Student: A phenylalanine stands out among charged side chains at the site on this target, a YpoC-like domain-containing protein from Bacillaceae.

The target is: MDNDKIISDITEKWNARKEHLTSLFRNRDKSAVKVPMDEAIDAFLTFLFVMNGKRRPDKEIFQDDLIGLEYKPINLDERLSFILKKPNQYHSFVQLNELYLELLKLYAKMKIRKYKK

The starting 64-residue minibinder is: DEEEELREELRDAIYFFRFYRRHLRKLLAAGDDADEDEIEDTIRLLRTTFEEIVAVIAELIAAA

Predicted structure:
């Protein structure tokens, strides 16, 4: 499958999920946020590894898997660890949204570098 | 408990705010060598995290 297509699909789904999660957190519906947060986190990881040209590990993500990535947000290991431990915390949603924005910027930057070569 | 959840959220937001402030200081100290996109991202993260801190404090005050 085309990596750009995969990333485009993830981005479109994130825009819808972001609106849904915003409503759930606004209503303090902590039990309802877990599943959509887990799905959004899973999609974020797919985006991250796909844009770096790497195979996503089938199971648990280790620090070594993240260290080798050329294009990644700042403090990714600590931010992602927090999100995975506390997916129903509002701060986790705020950080995940920021991570998606940062990844989109990195993806655009990466495409410009490839195109200019 | 709602109040304890808010206090935990506040502690976590303050922790990340301090990280981004320290990181920004390092970037600015690097001068022309610093990545402008990284500076922009760090400033945005500081702003967003500060807004979260203020919002959580407001909720704690309203609960008092």
């Amino acid at each position: 499958m085309d990596n750009d297509k995969i990333i485009s699909d993830i981005t479109e789904k994130w825009n819808a999920r972001k609106e849904h999660l915003t409503s759930l957190f606004r209503n303090r519906d902590k039990s309802a946020v877990k599943v959509p947060m887990d799905e959004a986190i899973d999609a974020f990881l797919t985006f991250l590894f796909v844009m770096n040209g790497k195979r996503r590990p089938d199971k648990e993500i280790f620090q070594d898997d993240l260290i080798g990535l050329e294009y990644k947000p700042i403090n990714l290991d600590e931010r992602l660890s927090f999100i995975l431990k506390k997916p129903n915390q509002y701060h986790s949603f705020v950080q995940l949204n920021e991570l998606y924005l940062e990844l989109l910027k990195l993806y655009a930057k990466m495409k410009i570098r490839k195109y200019k070569k | 408990d709602e109040e304890e959840e808010l206090r935990e959220e506040l502690r976590d937001a303050i922790y990340f705010f301090r990280f981004y402030r320290r990181h920004l200081r390092k970037l600015l100290a690097a001068g022309d060598d610093a990545d402008e996109d990284e500076i922009e991202d760090t400033i945005r993260l500081l702003r967003t995290t500060f807004e979260e801190i203020v919002a959580v404090i407001a909720e704690l005050i309203a609960a008092a």

Tutor: The structures and binding outcomes we discuss are computed predictions, not measurements. Each variant is compared with the baseline, the best design so far.

Student: Does D12M make this a weaker binder?

Tutor: Not weaker, just equivalent in prediction. On binder helix 1, methionine keeps Asp12's packing against target Phe82 but loses its salt bridge to target Lys86, suggesting that bridge is dispensable.

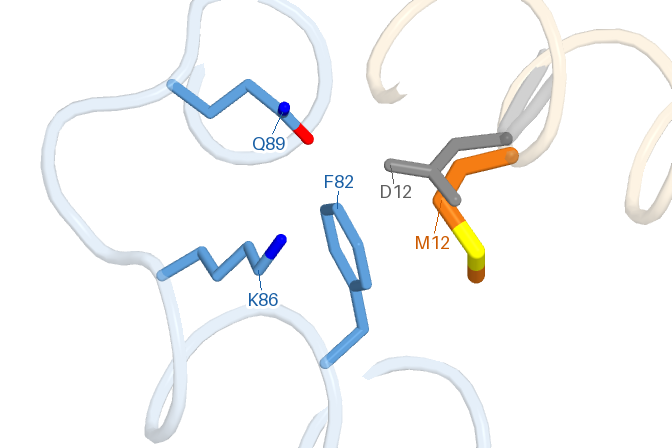
D12M beside target Phe82, Lys86 and Gln89, with the old side chain gray, the new orange and target residues blue. Dashes in these pictures mark polar contacts in a single prediction; the discussion ignores those that don't recur across predictions.

Student: Does D37T show enhanced affinity over the baseline?

Tutor: No, predicted affinity is comparable. On binder helix 2, a salt bridge to target Lys109 becomes a hydrogen bond, apparently an adequate substitute.

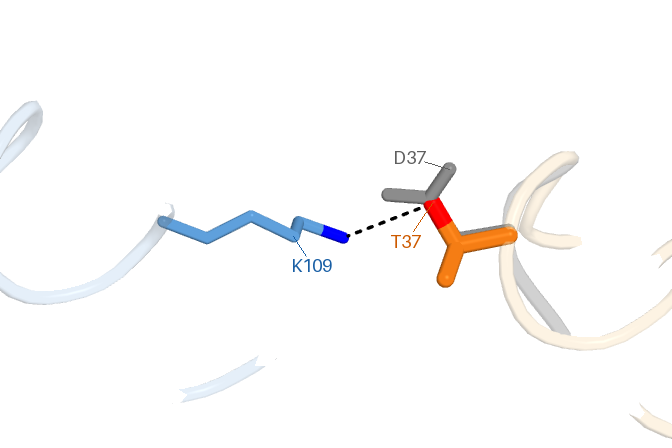
D37T beside target Lys109.

Student: Assess whether T48I damages binding.

Tutor: It doesn't; modelled binding is stable. Threonine on helix 2 only grazes target Val94 and Glu98, while isoleucine rests against both. However, binder Tyr20 loses its hydrogen bond to target Arg79, and binder Arg44 its bridge to target Glu102, perhaps cancelling any gain.

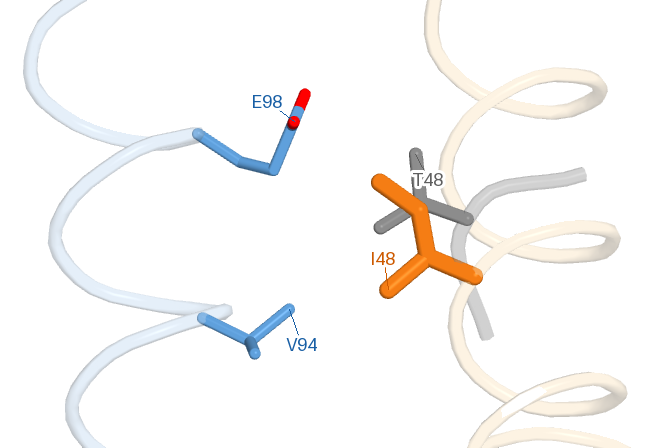
T48I beside target Val94 and Glu98.

Student: Is F16I predicted to be the better binder?

Tutor: No, predicted worse. Binder Phe16, on helix 1, nestles against target Glu78, Arg79, Phe82 and His91. The variant cannot be placed reliably, so its contacts are unknown, but a short, branched side chain may fill that space poorly.

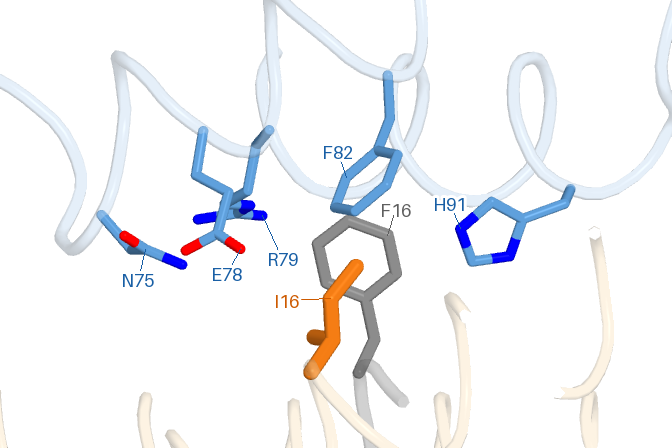
F16I among target Asn75, Glu78, Arg79, Phe82 and His91.

Student: Could D12H cost the binder some grip?

Tutor: No, the computed grip stays as before. Like methionine, histidine gives up the bridge to target Lys86 while still leaning on target Phe82.

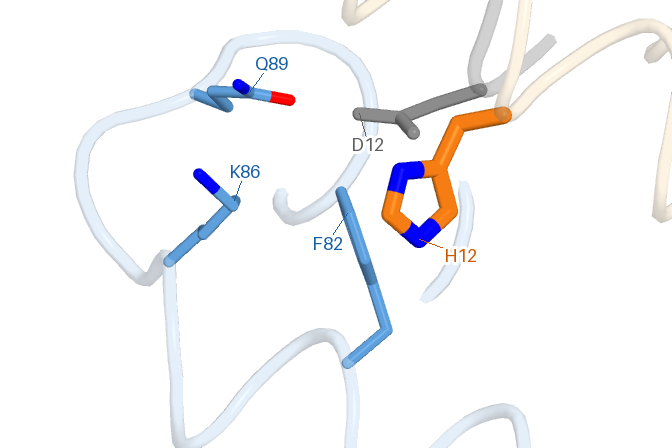
D12H beside target Phe82, Lys86 and Gln89.

Student: I wonder whether E9Q weakens binding.

Tutor: It is predicted to be equivalent. Glutamate here on helix 1 merely brushes target Lys30, Gln89 and Tyr90, and glutamine brushes target Gln89 and His91, so there seems little to lose.

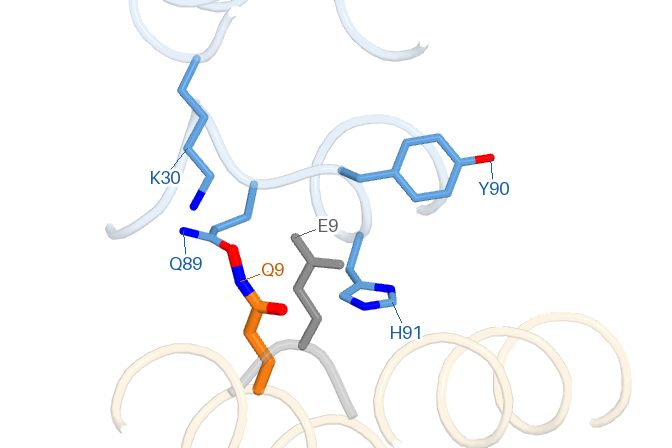
E9Q near target Lys30, Gln89, Tyr90 and His91.

Student: Does F16Y enhance affinity?

Tutor: No, expected affinity is comparable. Tyrosine stays against target Phe82 and His91, though no longer against Glu78 and Arg79. Taken with the isoleucine result, this suggests that an aromatic ring meeting the target's rings is what matters.

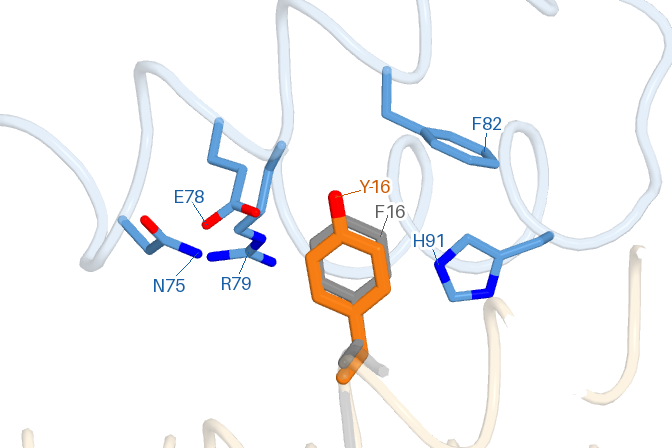
F16Y among target Asn75, Glu78, Arg79, Phe82 and His91.

Student: Assess whether E9G damages binding.

Tutor: It doesn't; predicted binding holds. Glycine makes no lasting target contact, but the glutamate's contacts are faint anyway. The starting design remains the baseline.

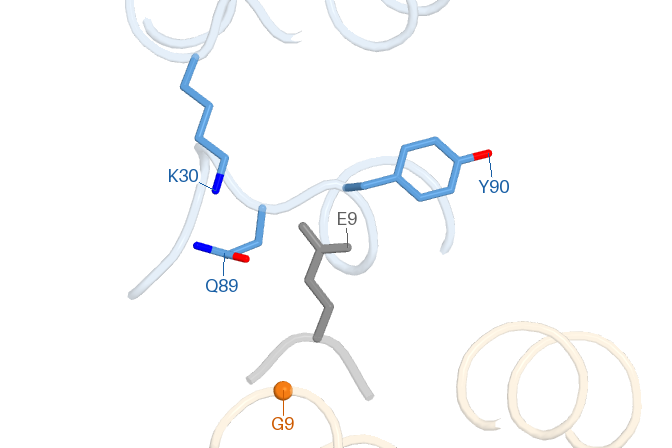
E9G near target Lys30, Gln89 and Tyr90.

Student: Is V56R predicted to be the better binder?

Tutor: Yes, predicted far better, and it becomes the baseline. Valine on helix 2 has no consistent target contact. Arginine sits near target Arg28, a like charge, which cannot itself explain the gain. Elsewhere, binder Glu5 and Glu9 gain salt bridges to that target arginine and binder Leu6 packs against it, while binder Tyr20 leaves target Ile74. The benefit is plausibly indirect, through helix 1 engaging Arg28.

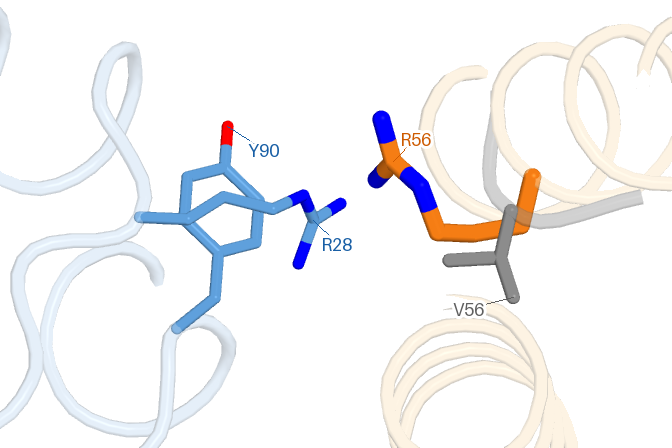
V56R near target Arg28 and Tyr90.

Student: Could E5Y cost the binder some grip?

Tutor: Yes, the modelled grip loosens greatly. Tyrosine lies against target Lys30 instead of bridging to target Arg28, and binder Glu2, Leu6 and Glu9 also lose contacts with Arg28. Glu9 now meets target Gln89 and hydrogen-bonds to the target backbone at Tyr90 and His91, apparently a poor exchange for the acidic cluster around the arginine.

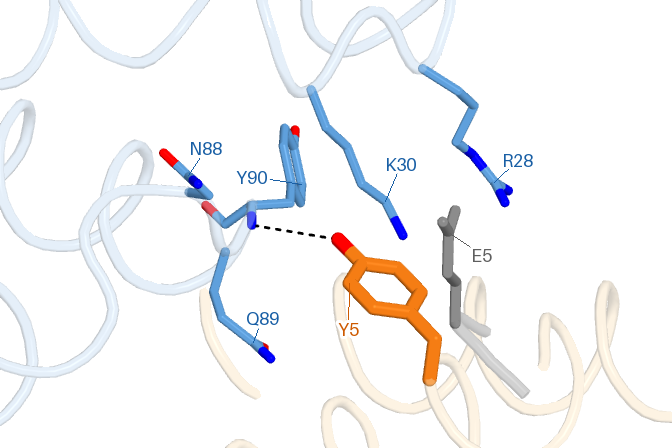
E5Y near target Arg28, Lys30, Asn88, Gln89 and Tyr90.

Student: Can you tell me if Y20Q makes a weaker binder?

Tutor: Yes, a far weaker one in prediction. Binder Tyr20, on helix 1, lies against target Arg79 and hydrogen-bonds to it and to target Gln95. Glutamine only skims Gln95, suggesting the ring's bulk is needed. Binder Glu2 and Leu6 also lose packing against target Arg28, and binder Glu9 against target Tyr90.

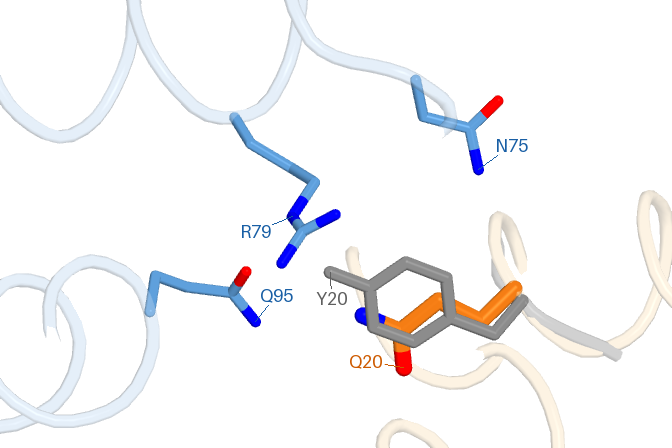
Y20Q beside target Asn75, Arg79 and Gln95.

Student: Does Y15F show enhanced affinity?

Tutor: No, predicted affinity is diminished. Binder Tyr15, on helix 1, rests on target Glu78 and hydrogen-bonds to it. Phenylalanine keeps no stable contact, so the hydroxyl probably holds the ring against that acid.

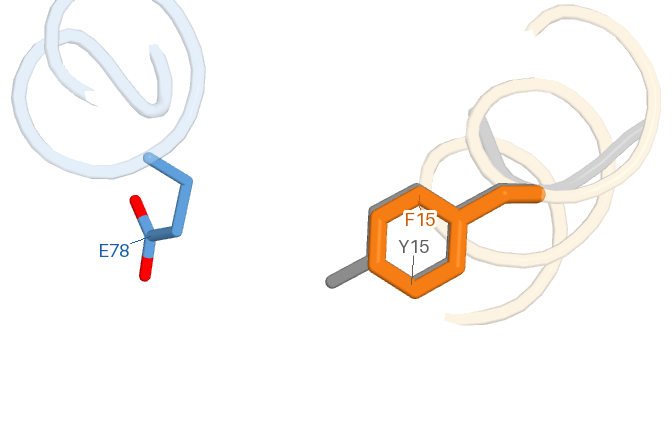
Y15F beside target Glu78.

Student: Assess whether Y20F damages binding.

Tutor: It doesn't; computed binding improves, and the mutation joins V56R in the baseline. Phenylalanine gives up the hydrogen bonds to target Arg79 and Gln95 but packs against both. Given the glutamine result, the ring seems to be the useful part here. The hydroxyl's bonds may not repay the cost of shedding its water.

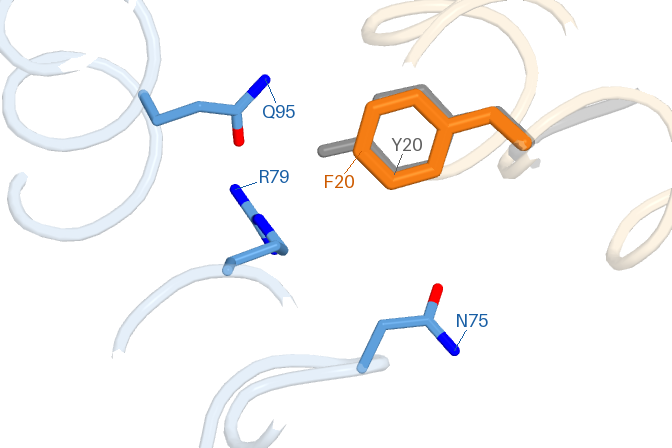
Y20F beside target Asn75, Arg79 and Gln95.

Student: Is T49V predicted to be the better binder?

Tutor: No, predicted comparable, so the baseline stands. Threonine on helix 2 grazes target His91 and Gln95, and valine only His91. Binder Glu9 gains a bridge to target Lys30 and binder Thr48 packs against target Glu98, without evident benefit.

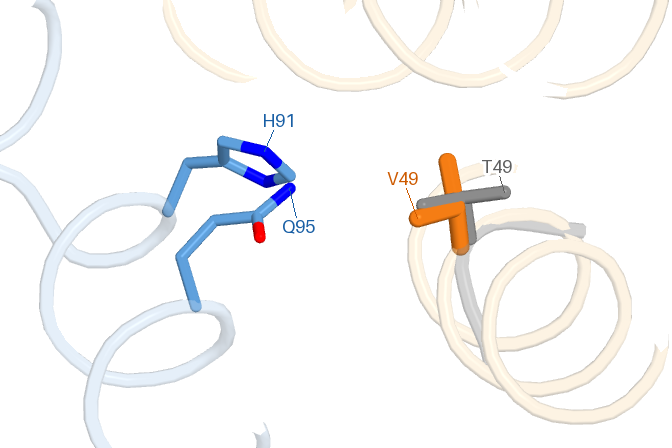
T49V near target His91 and Gln95.

Student: Could F19L cost the binder some grip?

Tutor: Yes, the predicted grip loosens sharply. Binder Phe19, on helix 1, covers target Asn75 and Glu78, whereas leucine meets target Arg79. Binder Tyr15 gains contact with target Phe82, and binder Arg22 with target Asn75, but binder Glu2, Glu5 and Leu6 lose contacts with target Arg28. Losing the flat ring may shift the whole helix.

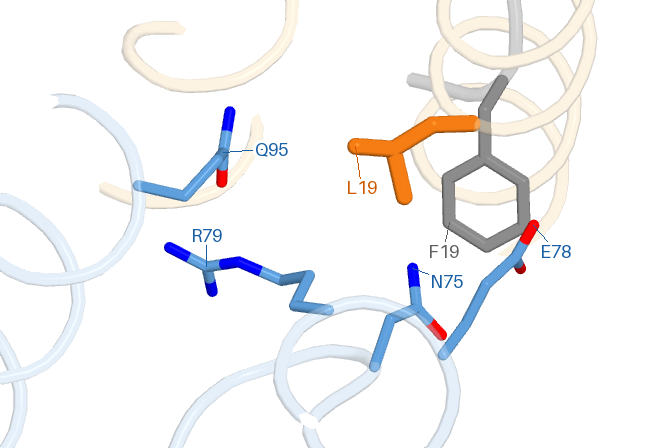
F19L among target Asn75, Glu78, Arg79 and Gln95.

Student: I wonder whether H23Q makes a weaker binder.

Tutor: Not weaker; predicted stronger, in fact, and it is kept. On helix 1, both histidine and glutamine touch target Asn75 and hydrogen-bond to it, so the contacts don't explain the gain. A flexible amide may simply pair more comfortably with asparagine.

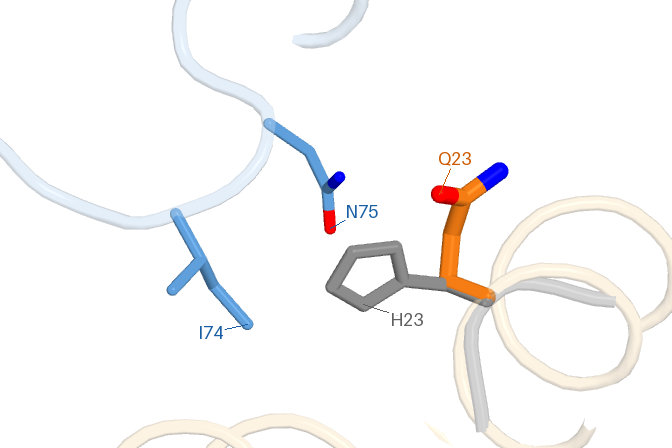
H23Q beside target Ile74 and Asn75.

Student: Which design is best overall?

Tutor: The one carrying V56R, Y20F and H23Q. It is predicted to bind far better than the start, with a confidently modelled interface.

Its sequence is: DEEEELREELRDAIYFFRFFRRQLRKLLAAGDDADEDEIEDTIRLLRTTFEEIVARIAELIAAA

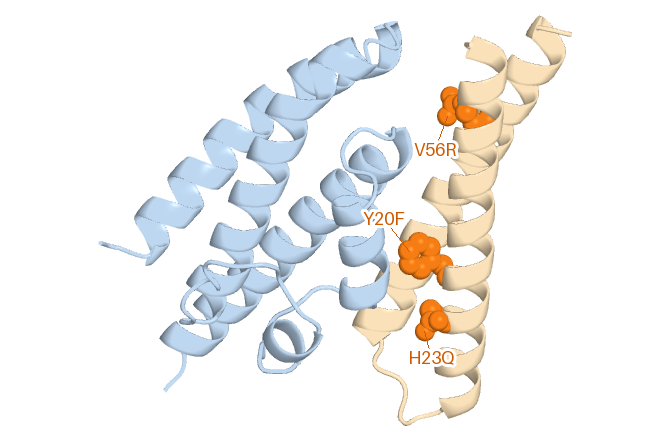
The final complex, with the target pale blue, the binder pale orange and the V56R, Y20F and H23Q side chains as orange spheres.

Student: What does this target want from a binder?

Tutor: The predictions favor an aromatic face on binder helix 1: phenylalanine or tyrosine at 16 against target Phe82 and His91, Phe19 over target Asn75 and Glu78, and Phe20 against target Arg79 and Gln95. Beside these, they favor binder Tyr15's hydroxyl for target Glu78 and binder Gln23 for target Asn75.

They also favor surrounding target Arg28 with binder Glu2, Glu5, Leu6 and Glu9, an arrangement seen with arginine at binder position 56. Helix 2 adds salt bridges to target Glu98, Glu102, Lys105 and Lys109, though the mutations tried at binder positions 37, 48 and 49 make little difference, as do those at 12. Avoid trading the rings at 16, 19 and 20 for smaller, nonaromatic side chains, removing the hydroxyl at 15, or replacing the acid at 5 with a bulky ring.